# Changing a nanobody against an FMN-binding protein

The target is a pyridoxamine 5'-phosphate oxidase-related, FMN-binding protein from the Terrabacteria group.

Target sequence: MDLEEAVAVVRQQHRAVLSTLRADGTPQMSPVLATTDDAGHVTVSTSEKSAKVRNLRRDPRAWLCVLPDEFFGRWVQVEGDVEIVELPDAMPLLEEYFRSISGEHDDWEQYRAAMRDEGRVLLRVTPTRAVSAPTG

Starting nanobody, numbered sequentially along the chain: QVQLQESGGGLVQAGGSLRLSCAASGNTSHLLGIGWYRQAPGKEREFVAAIERGGITDYADSVKGRFTISRDNAKNTVYLQMNSLKPEDTAVYYCASADFEYWGQGTQVTVSS

This is the structural model for those sequences.
Amino acid sequence: MDLEEAVAVVRQQHRAVLSTLRADGTPQMSPVLATTDDAGHVTVSTSEKSAKVRNLRRDPRAWLCVLPDEFFGRWVQVEGDVEIVELPDAMPLLEEYFRSISGEHDDWEQYRAAMRDEGRVLLRVTPTRAVSAPTG
Amino acid sequence: QVQLQESGGGLVQAGGSLRLSCAASGNTSHLLGIGWYRQAPGKEREFVAAIERGGITDYADSVKGRFTISRDNAKNTVYLQMNSLKPEDTAVYYCASADFEYWGQGTQVTVSS
């Protein structure tokens, strides 16, 4: 599966498992919601205080297994390097992340306040490799 | 900070019904959805049902046709209507945000035969 095809799948299938590396090189896996931007990155919103962010500050490599809605549905794994975008620069990216998954927000000012209050960051994955279980 | 709280659990006979509630409080404007998960003693936590902010719902196969998830935006509450309960539905039920960053404390559901 080429990278553009994988990115297109992530745009439609948001539930994923993100794998990052602990200091000892063992994986830590956590569920996330993922989508894409217009430049072909895979994006994830999370708290700056999370373990995944601590791991990525040390080692920016990430693996996402993007899960289908159905058990035998199409899954995709995307691998790449992560840029952690922090507030305030993250704000327009966090808004696009929300819009991509859930559509237009009823009150963007309230959304922005929540992002600041929660200390949200935007993980921006530049894909380098993609794998899929083909279905036909 | 977002807090989720479950309520409505209890003891019910097989074939009976319960309605669980997941009330969200704090600054919830960024939540993308709410899901229900359950864990029986000695078993792994498993998915039950979810409702996304846009209204899309999803159900585990084991509960399709018996459970219905819904949302009341005015009360900031997600409900799980559980009908035709079976002893295998006995578990602690948790609600969680779609990205799994917020979890409730759980509510016990016990279905007697």

Every structure and binding outcome described here is a computational prediction, not a measurement.

## Candidate 1: S29Q, F100W and Y102N

Do S29Q, F100W and Y102N improve binding, or are they a liability?

Prediction: They are a liability. In the starting binder, S29 in CDR1 hydrogen-bonds to target H105 and Q110. In CDR3, F100 rests against target P31, and Y102 hydrogen-bonds to target E118. The candidate cannot be placed reliably, so its contacts are unknown and no single change can be blamed.

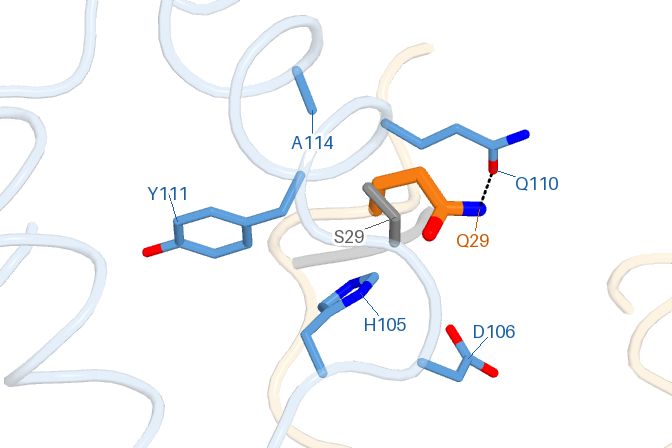
S29Q near target H105, Q110 and Y111, with the old side chain gray, the new one orange and target residues blue. In every panel, a dashed line is a polar contact in that particular model; some don't hold up in repeat predictions, and the text doesn't count them.

## Candidate 2: S29K

Is binding to the target worse or better with S29K?

Prediction: Neither; it is about unchanged. A long, positively charged lysine replaces the small serine beside target H105 and Q110. Its placement is uncertain, so contacts cannot explain why it is tolerated. The starting design remains the running best.

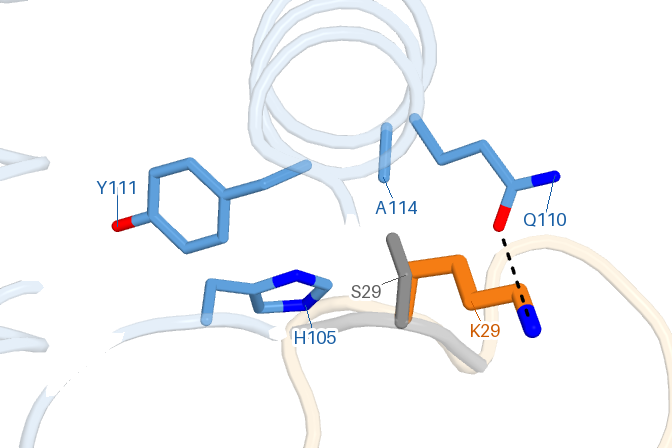
S29K with target H105, Q110, Y111 and A114.

## Candidate 3: H30D, E101M and Y102L

In terms of binding, is the H30D, E101M, Y102L variant an improvement or a regression over the running best?

Prediction: A regression. Binder H30 in CDR1 lies against target Y111, A114, M115 and E118, while E101 in CDR3 forms salt bridges with target K52 and R120. No dependable pose emerges. Placing an acid near target E118, removing the charge at 101 and losing the hydroxyl at 102 could each contribute.

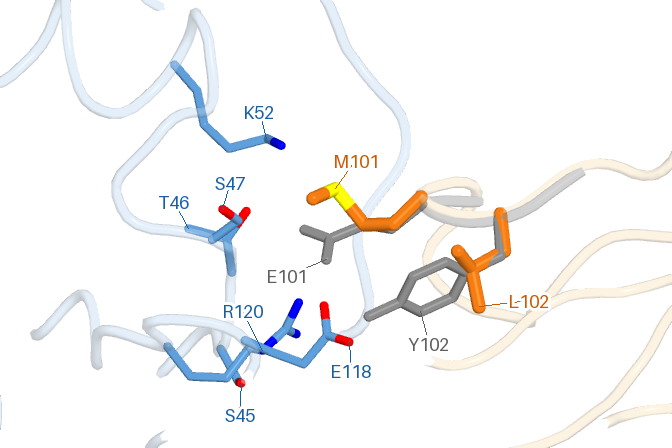
E101M and Y102L, laid onto the earlier design's pose, with target T46, K52, E118 and R120.

## Candidate 4: F100V

Does F100V improve binding, or is it a liability?

Prediction: It improves binding. Both phenylalanine and valine in this CDR3 position touch target P31. The smaller side chain may supply that nonpolar contact while fitting more easily. F100V is carried forward into the running best.

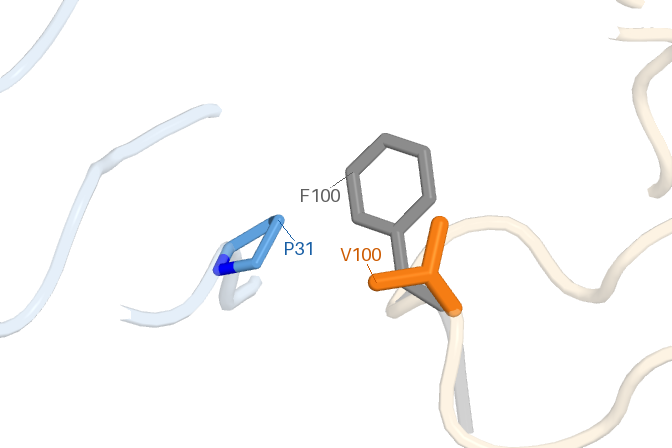
F100V beside target P31.

## Candidate 5: N27S

Is binding to the target worse or better with N27S?

Prediction: Worse. In the running best, N27 in CDR1 hydrogen-bonds to the backbone of target Q110 and leans on target A114. Serine may be too short to do both, though the candidate's pose is too uncertain to confirm this.

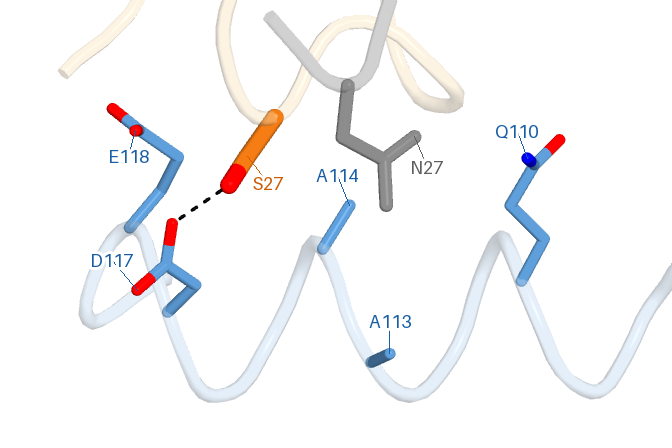
N27S with target Q110, A113 and A114.

## Candidate 6: S29R

In terms of binding, is the S29R variant an improvement or a regression over the running best?

Prediction: A large regression. Binder S29 now hydrogen-bonds to the backbones of target Q110 and Y111, and through its own backbone to target H105. The arginine candidate has no reliable pose. Since lysine is tolerated in the starting design, length or positive charge alone is an incomplete explanation.

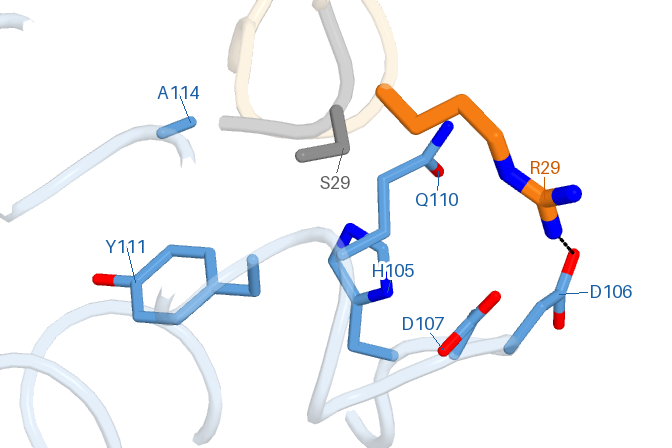
S29R with target H105, D106, D107, Q110 and Y111.

## Candidate 7: S29L, H30L and D99F

Do S29L, H30L and D99F improve binding, or are they a liability?

Prediction: They are a serious liability. The running best uses S29 for hydrogen bonds, H30 to cover the target helix around A114, and D99 in CDR3 to pair with target R120. The nonpolar replacements cannot make side-chain hydrogen bonds or salt bridges. With three changes and no trustworthy pose, the cause stays unresolved.

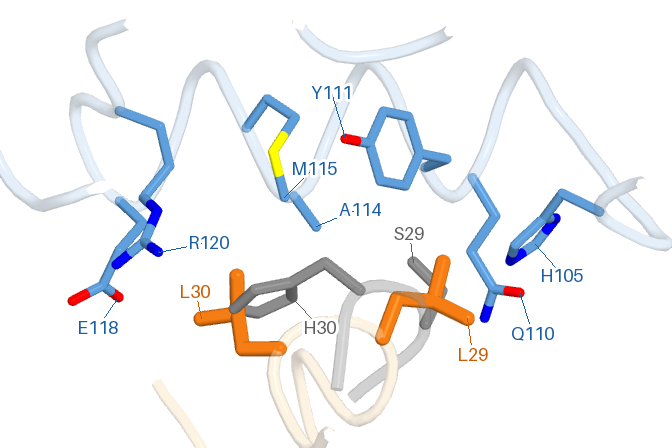
S29L and H30L with target H105, Q110, Y111, A114, M115 and E118.

## Candidate 8: S29G

Is binding to the target worse or better with S29G?

Prediction: Much worse. Glycine lacks the hydroxyl that binder S29 offers to the backbones of target Q110 and Y111, and it may loosen CDR1. The pose is uncertain, and lysine also lacks that hydroxyl, so lost hydrogen bonds are probably only part of the story.

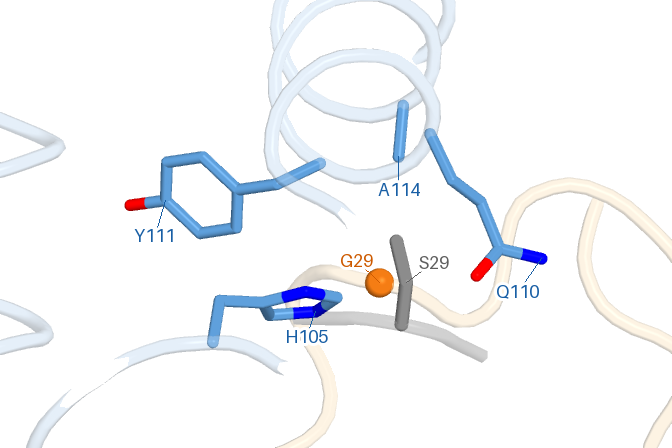
S29G with target H105, Q110, Y111 and A114.

## Candidate 9: D58Y

In terms of binding, is the D58Y variant an improvement or a regression over the running best?

Prediction: Neither; it performs on par. Binder D58 in CDR2 forms a salt bridge with target R15, whereas tyrosine makes no lasting contact. Binder D99 also stops touching target L33. Both contacts appear dispensable, and the change is not kept.

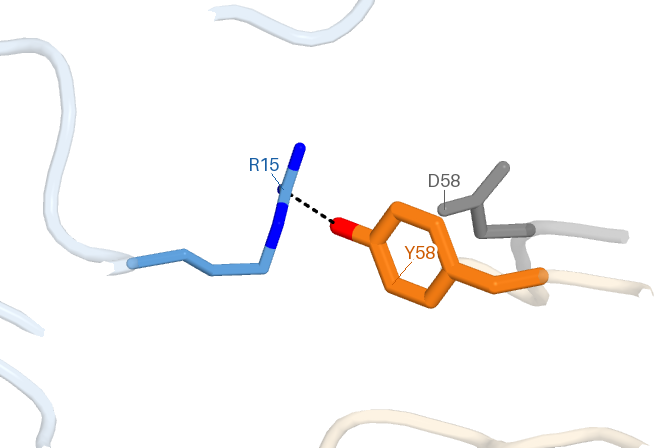
D58Y near target R15.

## Candidate 10: E101H

Does E101H improve binding, or is it a liability?

Prediction: It is a major liability. In the running best, E101 hydrogen-bonds to target T46 and pairs with target R120. Histidine cannot be placed with confidence. It can hydrogen-bond but lacks the negative charge, which is probably what this basic patch needs.

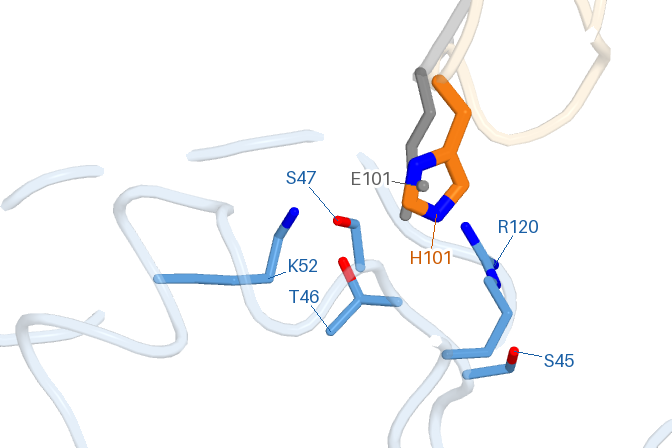
E101H, laid onto the earlier design's pose, with target T46, K52 and R120.

## Candidate 11: N27L

Is binding to the target worse or better with N27L?

Prediction: Much worse. Leucine is close to asparagine in size, but its side chain cannot hydrogen-bond to the backbone of target Q110. The pose is unreliable, yet this result and N27S together suggest that the position needs both reach and polarity.

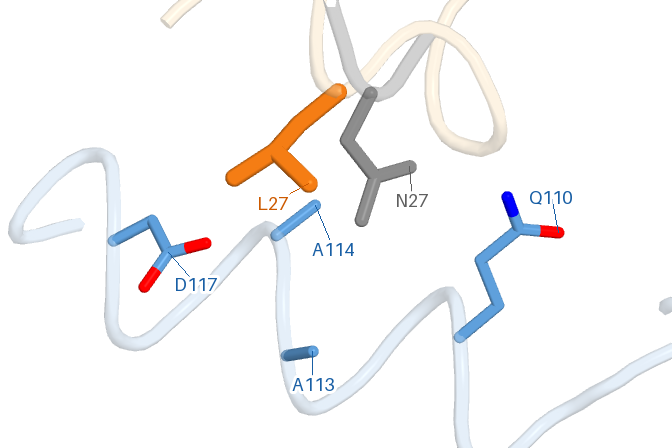
N27L, laid onto the earlier design's pose, with target Q110, A113 and A114.

## Candidate 12: E101M

In terms of binding, is the E101M variant an improvement or a regression over the running best?

Prediction: A large regression. Methionine has roughly glutamate's reach but no carboxylate for target T46 and R120, and the candidate finds no convincing pose. Tested alone here, the change supports the inference that charge matters at binder position 101.

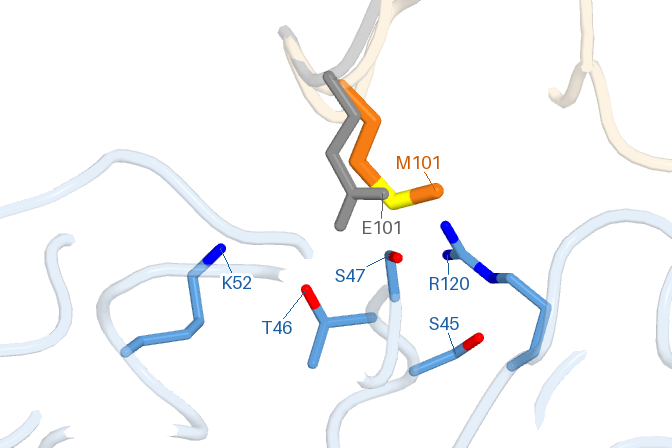
E101M, laid onto the earlier design's pose, with target T46, K52 and R120.

## Candidate 13: H30F

Does H30F improve binding, or is it a liability?

Prediction: It greatly improves binding. Phenylalanine keeps histidine's contacts with target Y111, A114, M115 and E118, and also reaches R120. Its larger, nonpolar ring probably suits this partly hydrophobic surface better.

Elsewhere, binder V2 gains contact with target E118, while binder D58 loses target R15 and binder D99 loses target L33. H30F joins F100V in the running best.

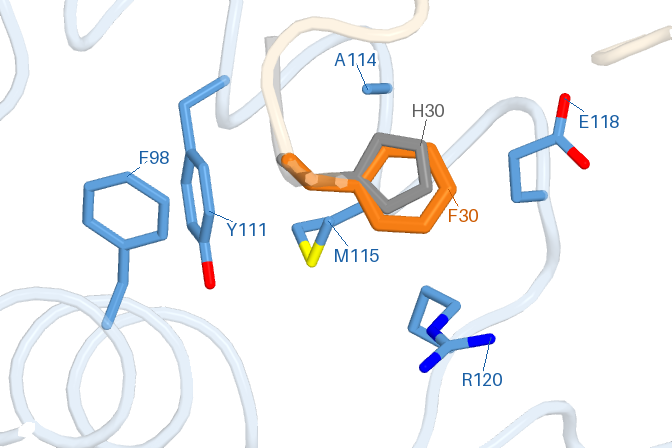
H30F with target Y111, A114, M115, E118 and R120.

## Candidate 14: N27E, V100I and Y102E

Is binding to the target worse or better with N27E, V100I and Y102E?

Prediction: Much worse. In the running best, N27 bonds to the backbone of target Q110, V100 touches target P31, and Y102 hydrogen-bonds to target E118 and R120. The new acids may be repelled by target D117 and E118, but the pose is uncertain and the three effects cannot be separated.

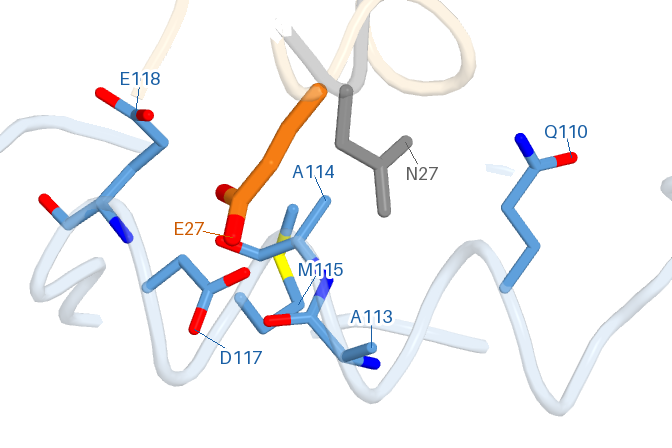
N27E, laid onto the earlier design's pose, with target Q110, A114, D117 and E118.

## Candidate 15: E52S, V100A and E101D

In terms of binding, is the E52S, V100A, E101D variant an improvement or a regression over the running best?

Prediction: An improvement. Binder E52 in CDR2 only grazes target R15, and serine makes no persistent contact. Alanine at 100 still touches target P31. Aspartate at 101 no longer lies against target T46, but keeps the hydrogen bond to it and the salt bridges with target K52 and R120.

Binder Q1 and S29 gain hydrogen bonds to the target's D117 backbone and H105, respectively, and binder D58 regains target R15. Shorter side chains may let the binder settle better, although no one change can take the credit. All three are carried forward.

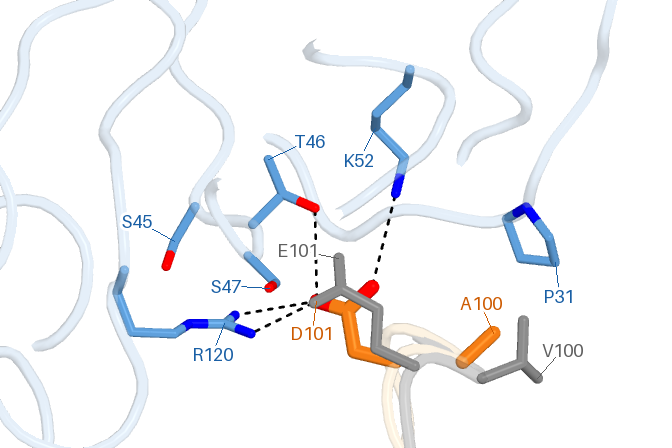
E101D and V100A with target P31, T46, K52 and R120.

## Candidate 16: G54R

Does G54R improve binding, or is it a liability?

Prediction: Neither; it is about neutral. Binder G54 in CDR2 has no consistent contact, while arginine reaches target S102. The added contact brings no evident benefit, so the running best stands.

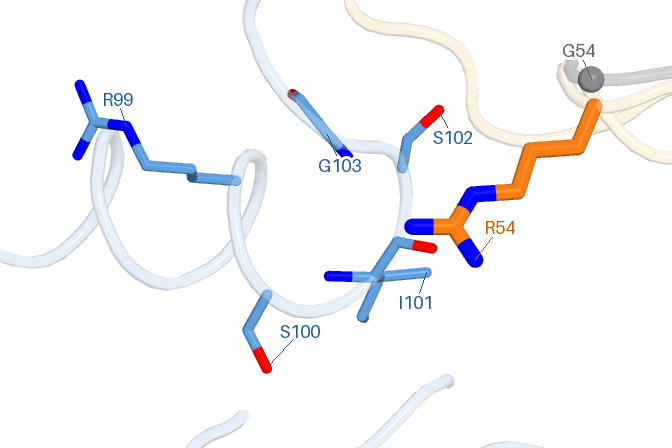
G54R with target I101, S102 and G103.

## The overall best design

Candidate 15 is the overall best, differing from the start by H30F, E52S, F100A and E101D. It is predicted to bind far better than the starting design, with moderate confidence in the modelled interface.

Final sequence: QVQLQESGGGLVQAGGSLRLSCAASGNTSFLLGIGWYRQAPGKEREFVAAISRGGITDYADSVKGRFTISRDNAKNTVYLQMNSLKPEDTAVYYCASADADYWGQGTQVTVSS

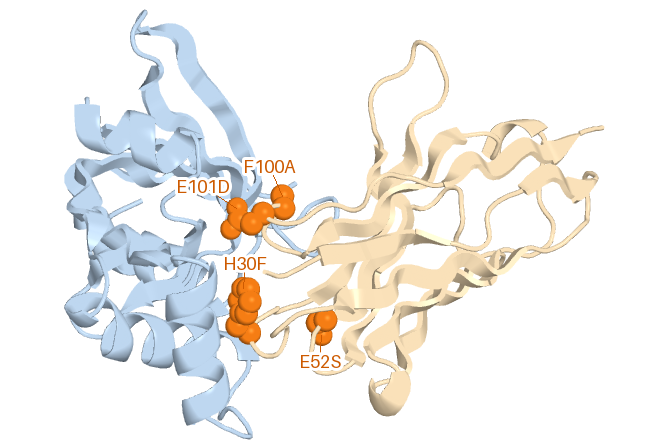
The whole final complex, with the target pale blue, the binder pale orange and side chains that differ from the start as orange spheres.

## What this target wants from a binder

In CDR1, the predictions favor phenylalanine at 30 against target Y111, A114 and M115, with asparagine at 27 and serine at 29 supplying hydrogen bonds around target Q110 and H105. Binder L32 covers target L33, Y97, F98 and I101, though it is never varied.

In CDR3, they favor a small nonpolar residue at 100 against target P31 and an acid at 101 facing target T46, K52 and R120. Binder D99 also pairs with target R120, and Y102 bonds to target E118, but neither is changed in isolation. CDR2 positions 54 and 58 appear to matter less.

The predictions argue against removing the charge at binder position 101, placing serine or leucine at 27, or placing glycine or arginine at 29.